Researcher: How does a nanobody grip a site where oily helical side chains lie among charges and exposed loop backbone? The target is a DUF2384 domain-containing protein from Endobacter medicaginis.

Target: MSTPAASSDTPTDAESAAAVKAVLALMERWQLSDSQQCAVLGIDAAQLAEWRAGRVELRPVDARSLGLLLSIHRSLRMAFTDPERGYAWVRKPNEAFAGRSALNVMCEPGGLERVAAYLAAEIMIQ

Starting nanobody: QVQLVESGGGLVQAGGSLKVSCAASGRLVRPFALAWFRQAPGKEREFVSGIGLLSDAEYADSVKGRFTISRDNTKNTVSLQMDSLKPEDTAVYYCAAAHSDDVDIEEEESYDYWGQGTQVTVSS

In silico complex, binder last:
Amino acid sequence: MSTPAASSDTPTDAESAAAVKAVLALMERWQLSDSQQCAVLGIDAAQLAEWRAGRVELRPVDARSLGLLLSIHRSLRMAFTDPERGYAWVRKPNEAFAGRSALNVMCEPGGLERVAAYLAAEIMIQ
Amino acid sequence: QVQLVESGGGLVQAGGSLKVSCAASGRLVRPFALAWFRQAPGKEREFVSGIGLLSDAEYADSVKGRFTISRDNTKNTVSLQMDSLKPEDTAVYYCAAAHSDDVDIEEEESYDYWGQGTQVTVSS
């Protein structure tokens, strides 16, 4: 009898719950509505309610989205001494995104990757 | 040691377009904010548009949808594309820069460095 080995890309249940809790808190700081949270996470309202209740089951795409969101937050914390400026930044019109906010871009397929990559490049330049 | 140099002002017919640019030189590299203010004769200087280090942009209500601000961090430049110009847009346009991250983009007091201005005149 053998137990499948866990890979470095497969979080434990505790790691999954911690990541969801951290991202849900972040989205409150970003002042996202429930519909905006669903769009950014790529989940429906029922799934969001399950995550808020601590019942977390992640698809591989969910784990990647959570990781990208935490990376975006880290980049904004490096860029702004005042964390409130970073929380506000995601909602502001942004000329790197043709006048759209980072939030609007994050709601689209591939948008989390684009916003994370933009921020990483700008932090590297500094 | 720090200089802001505006260019691109001039005379244009109402409904036309104009682009003004500003280059920062000296020790000021990648300001946390760059902005345009304007002053019409007999009026106080007012905010037009500003842009933060991460390209977050702000616009005065009177120019939203007509003006587009942009910055190039590698050249330390800021530009303002002004479309659908009105005689009311006639003013001296000033470039401004803030070197610290405690900037409020819309507030004149946040800006440490100022250019000498470029005239924009919109005829009817």

Modeller: It has to cover the oily surface while satisfying the polar groups around it. All structures and outcomes here are computed rather than measured, so real binding may differ. Numbering is sequential along each chain, not an antibody scheme.

Researcher: What does I51Y/L54Y do in the binder's CDR2?

Modeller: It makes a far poorer predicted binder. I51 touched target E95, and L54 nestled among target F80, W89, L119 and E122. No reliable pose emerges with the tyrosines, perhaps because they are too bulky.

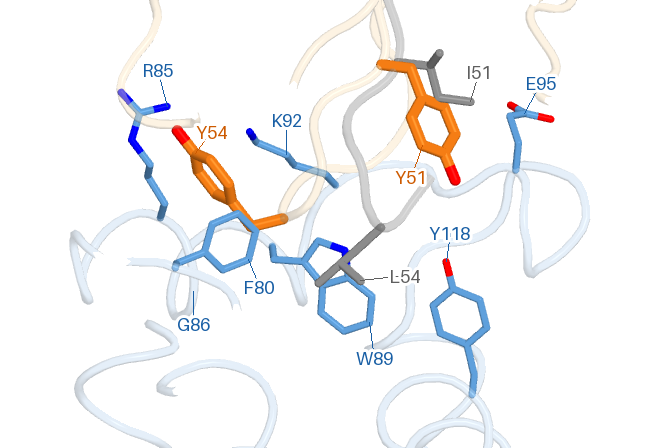
I51Y/L54Y laid onto the earlier pose, with old side chains gray, new ones orange, and target residues including F80, W89 and E95 blue. These views use one predicted model apiece and draw its polar contacts as dashes; only those that persist from model to model count as bonds in the text.

Researcher: And L54V/D101N/D102L, spanning CDR2 and CDR3?

Modeller: This is also a far poorer predicted binder, with no dependable placement. It shortens L54 and removes both aspartates that hydrogen-bonded to target R85 through their backbones, so the blame cannot be assigned.

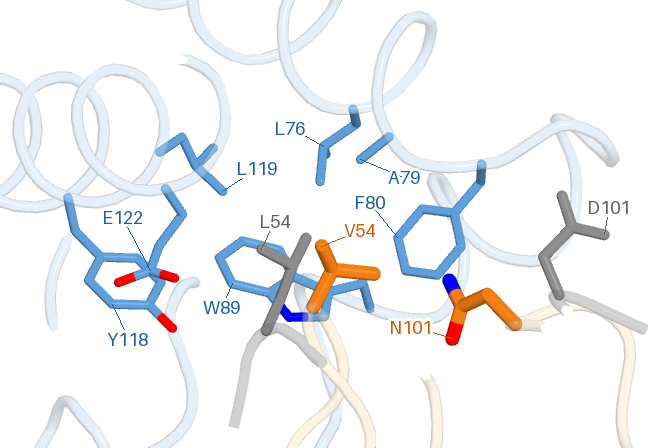
L54V and D101N laid onto the earlier pose, with target F80, W89 and L119.

Researcher: What about A57L/Y59K in CDR2?

Modeller: That is a better predicted binder and becomes the best design so far. Leucine keeps alanine's backbone hydrogen bond to target P93 and also lies along target P93, N94 and E95. This probably outweighs losing Y59's hydrogen bond to target E95, which lysine does not replace.

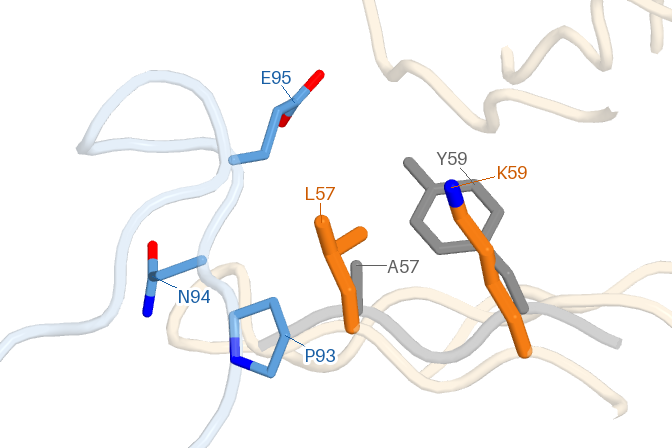
A57L/Y59K with target P93, N94 and E95.

Researcher: Building on that, I51A/L54M/S55G?

Modeller: The result is a poorer predicted binder. Alanine loses target E95, methionine loses target L119, and glycine gives up serine's hydrogen bond to target Y118. Binder S70 gains a bond to target E95, apparently too little compensation.

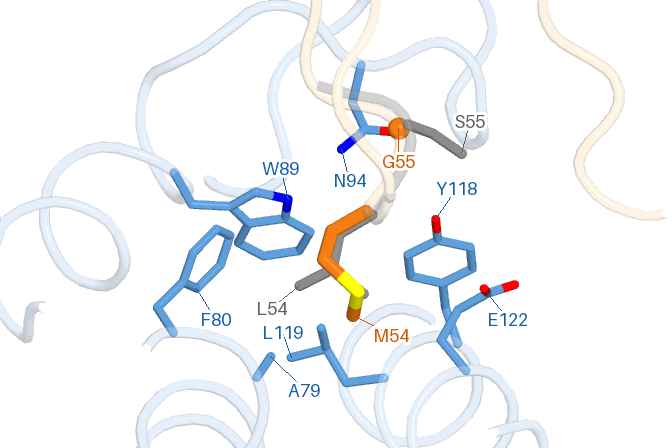
L54M and S55G with target F80, W89, Y118 and L119.

Researcher: How does R30K/S55E fare?

Modeller: It is a much poorer predicted binder, without a trustworthy pose. CDR1's R30 had a salt bridge to target E122, while S55 sat against target E95, which may repel a glutamate.

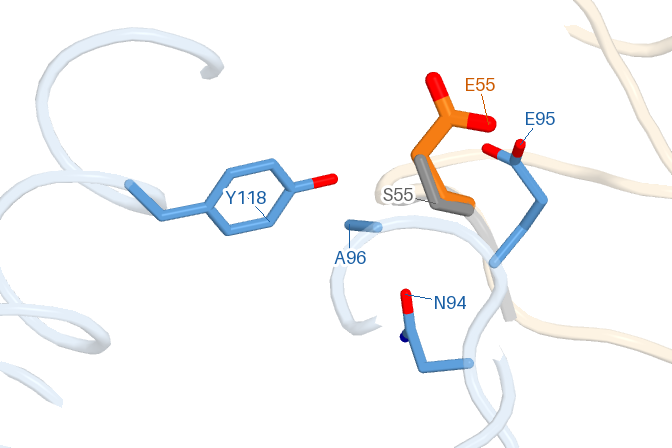
S55E with target E95, A96 and Y118.

Researcher: And S55G/D56A/S110N?

Modeller: This gives a better predicted binder, and all three changes carry forward. G55 keeps the backbone bond to target E95, A56 loses the salt bridge to target K92, and CDR3's position 110 stays out of contact. Elsewhere, binder L53 now meets target A79 and F80, and framework R71 pairs with target E95, although binder D101 and V103 lose hydrogen bonds. Smaller side chains may let CDR2 settle differently.

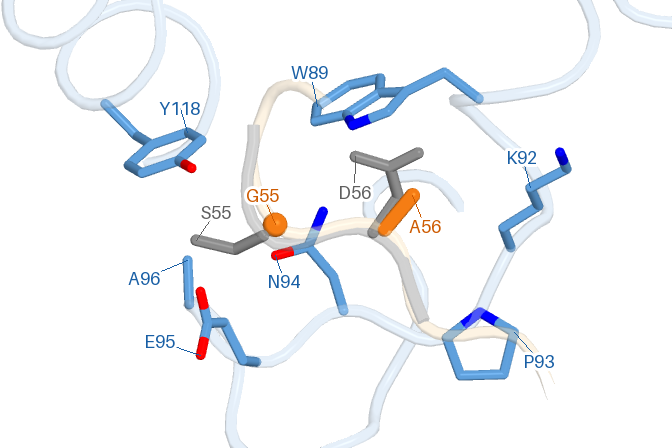
S55G and D56A with target K92, E95 and Y118.

Researcher: What comes of P31L/L34M/D101I, in CDR1 and CDR3?

Modeller: A poorer predicted binder. None of the old residues had a stable contact at this stage. L31 merely grazes target I125, and I101 target Q126, so the contacts do not explain the decline.

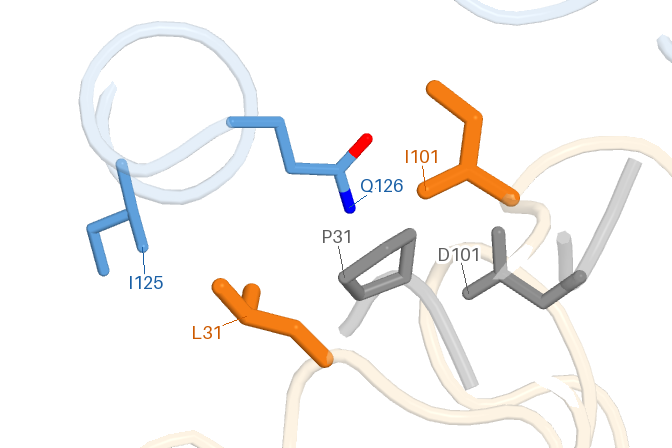
P31L and D101I with target I125 and Q126.

Researcher: And P31L/V103I?

Modeller: Predicted binding is about unchanged, so neither is kept. Position 31 makes no lasting contact, and either residue at 103 only brushes target R85.

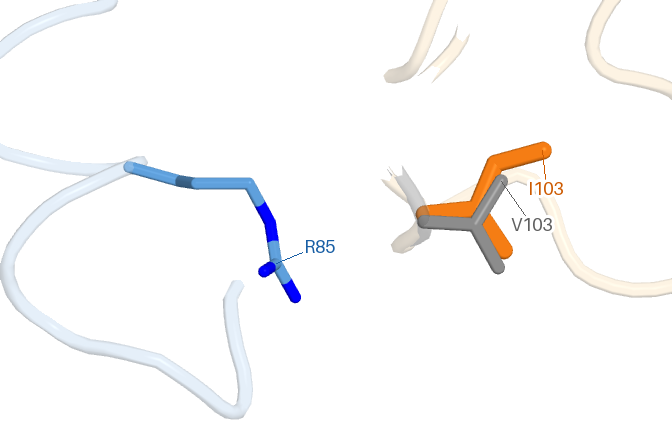
V103I with target R85.

Researcher: What about G52Q/V103I/I105L?

Modeller: That round yields a far poorer predicted binder. Q52 gains only glancing contact with target R85 and K92, and the CDR3 changes alter no contacts. CDR2 may need glycine's small size or flexibility at 52, though the contacts cannot show that.

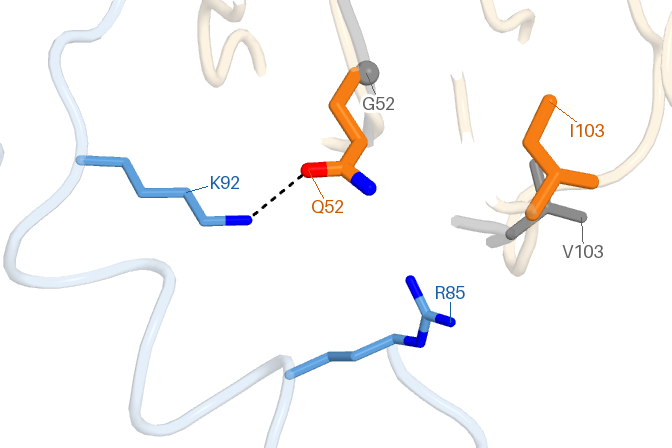
G52Q and V103I with target R85 and K92.

Researcher: And K59Y/V103I?

Modeller: It is a better predicted binder and the new best design so far. Neither residue at 59 holds the target steadily, I103 still just skims target R85, and binder I51 eases away from target E95, so the contacts offer no explanation. The earlier neutral round with V103I hints that the restored tyrosine is responsible.

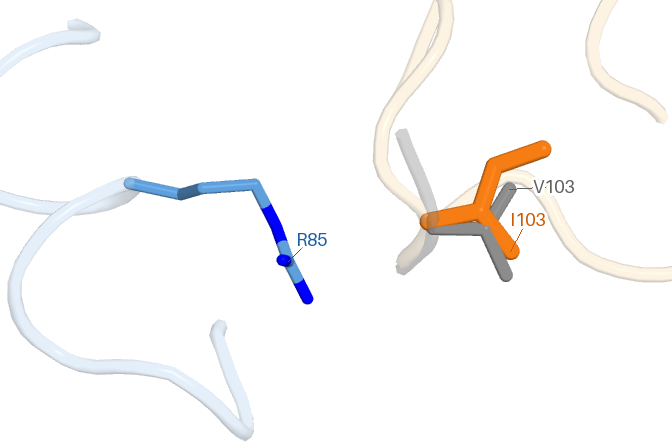
V103I with target R85.

Researcher: From there, L53F/G55H in CDR2?

Modeller: The pair makes a poorer predicted binder. F53 covers target A79 and F80 as leucine did, and histidine adds a hydrogen bond to target Y118. But binder L54 loses target A79 and L119, and binder D102 loses a bond to target T81. The added bulk may unseat them.

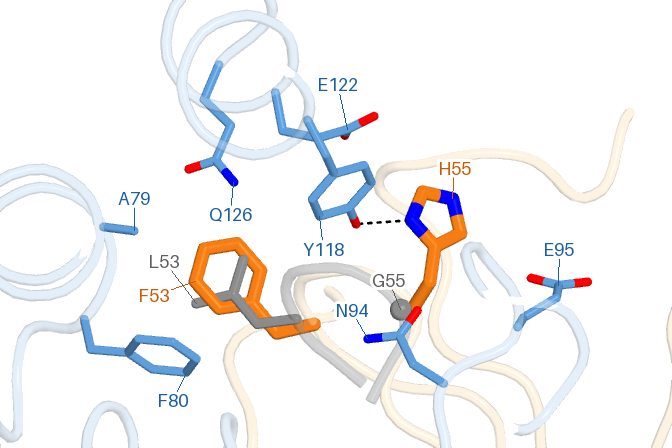
L53F/G55H with target A79, F80, E95 and Y118.

Researcher: How about L54F/I103Y?

Modeller: It comes out a poorer predicted binder. F54 retains leucine's contacts and also reaches target L76 and I123, while Y103 hardly engages target R85. More contact need not mean better fit, and a rigid ring may strain this pocket.

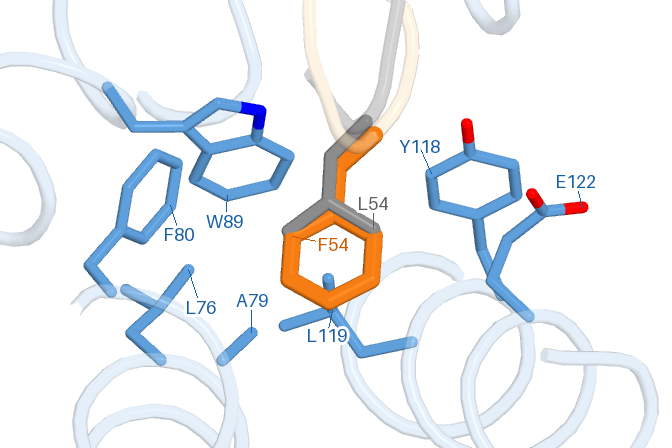
L54F with target L76, F80, W89 and L119.

Researcher: And R30W/L53W/L54V?

Modeller: A far poorer predicted binder results, with no credible pose. Tryptophan cannot reproduce R30's salt bridge to target E122, and both leucines against target A79 and F80 change shape at once.

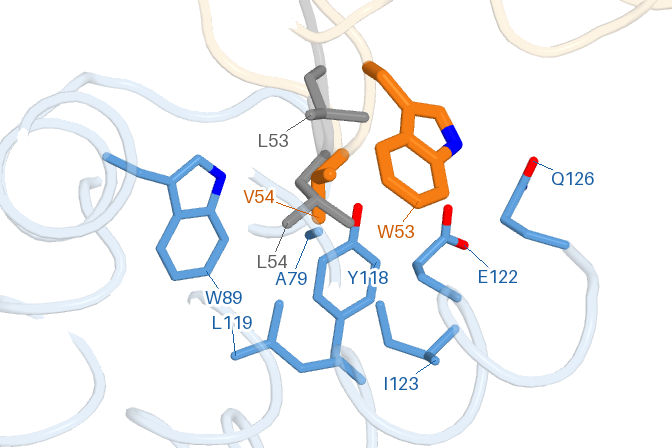
L53W and L54V with target A79, W89 and E122.

Researcher: What does I51L/L53I/E58W do?

Modeller: It produces a poorer predicted binder. L51 rests more fully on target E95, and I53 keeps target A79 and F80. W58 still lies against target K92 but forfeits glutamate's salt bridge, a plausible cost.

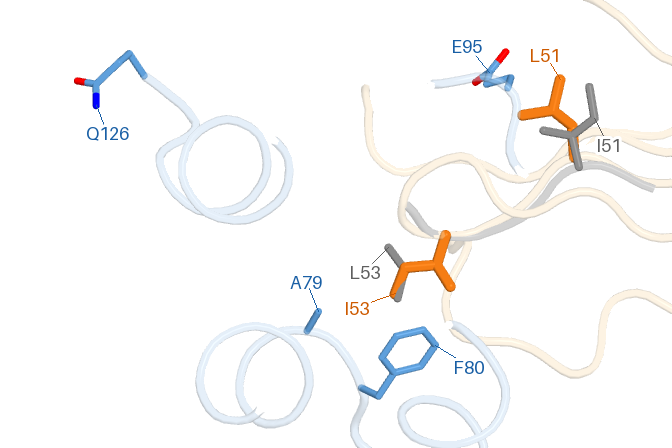
I51L and L53I with target A79, F80 and E95.

Researcher: And E58L/D102F/I103Q?

Modeller: This is a much poorer predicted binder. L58 loses target K92, and F102 loses aspartate's hydrogen bonds to target T81 and salt bridge to target R85. Binder Q103 and D104 pick up that arginine, but seemingly cannot make up for both missing acids.

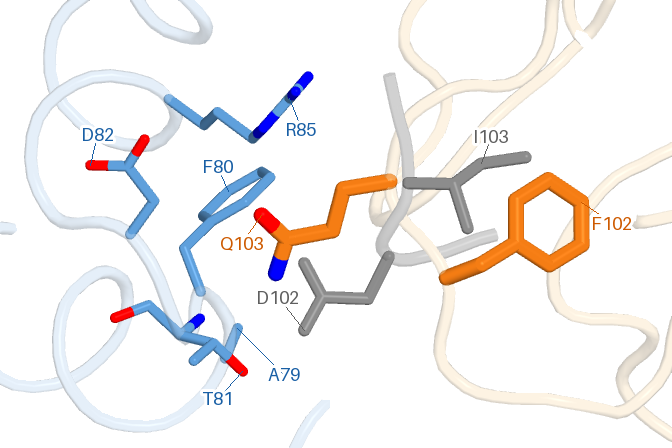
D102F and I103Q with target T81 and R85.

Researcher: What about I51V/L53F/G55Q?

Modeller: That is a poorer predicted binder. Contacts at 51 and 53 persist, and glutamine adds hydrogen bonds to target E95 and Y118. Yet binder L54 and D102 suffer the same losses as with L53F/G55H. Both rounds combine L53F with a larger residue at 55, so either could be responsible.

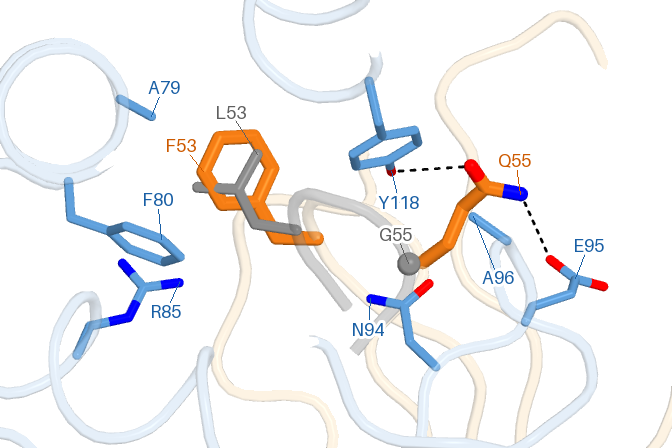
L53F and G55Q with target F80, E95 and Y118.

Researcher: And L53I/L57T?

Modeller: The design becomes a far poorer predicted binder. I53 keeps leucine's partners. T57 adds a hydrogen bond to target P93 but no longer lies snugly along target P93, N94 and E95, suggesting that nonpolar cover matters more there.

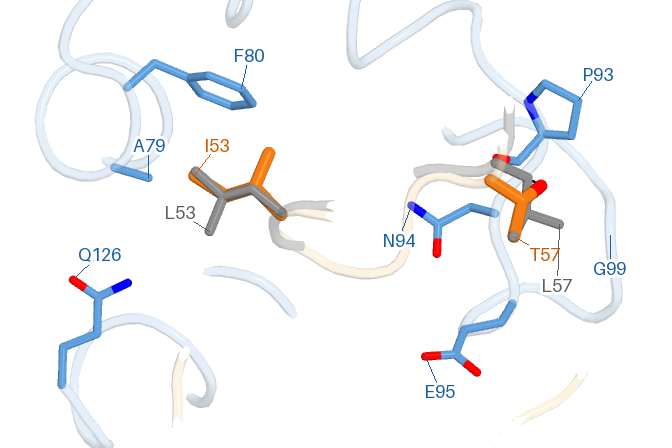
L53I/L57T with target F80, P93, N94 and E95.

Researcher: How does L54V/G55D/I103V fare?

Modeller: It is a much poorer predicted binder. V54 keeps its backbone bonds but trades side-chain contact with target A79 for Y118, and V103 remains marginal. D55 hydrogen-bonds to target Y118 while bringing negative charge close to target E95 and E122, which probably repel it.

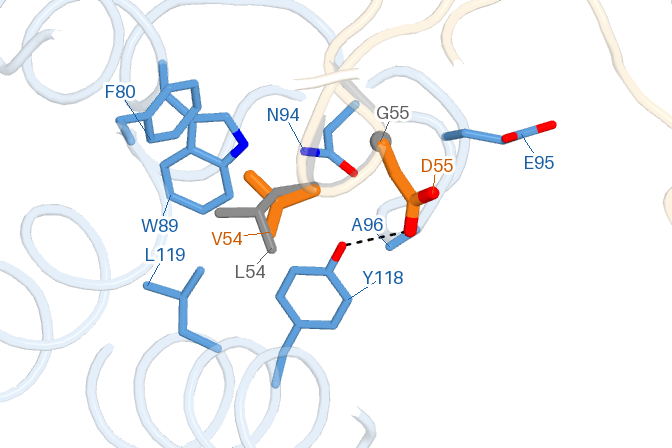
L54V and G55D with target W89, E95 and Y118.

Researcher: Which design is best overall?

Modeller: The one carrying S55G/D56A/A57L/V103I/S110N. It is a far better predicted binder than the start, with a confidently modelled interface.

Its sequence: QVQLVESGGGLVQAGGSLKVSCAASGRLVRPFALAWFRQAPGKEREFVSGIGLLGALEYADSVKGRFTISRDNTKNTVSLQMDSLKPEDTAVYYCAAAHSDDIDIEEEENYDYWGQGTQVTVSS

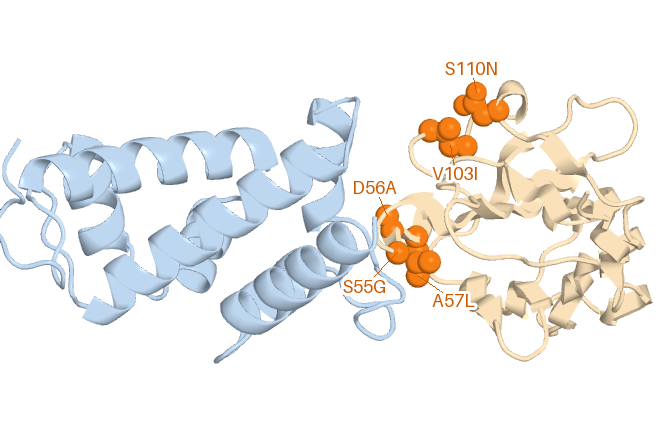
The final complex, with the target pale blue, the binder pale orange, and side chains that differ from the start as orange spheres.

Researcher: What does this target want from a binder?

Modeller: The predictions favor an interface centered on CDR2. Leucine at 54 fills the pocket formed by target A79, F80, W89 and L119, while its backbone bonds to target W89, N94 and Y118. Leucine at 53 covers target A79 and F80, and leucine at 57 follows the target loop from P93 to E95. Small residues at 52, 55 and 56 appear to help these seat.

Around that core, they favor complementary charges: binder R30 with target E122, binder R71 with target E95, binder E58 with target K92, and binder D102 with target R85.

They disfavor replacing L54, putting acid or bulk at 55, threonine at 57, and removing the acids at 58 and 102. The changes came in groups, so these preferences are inferences, but extra hydrogen bonds repeatedly fail to improve predicted binding when the leucines' contacts are disturbed.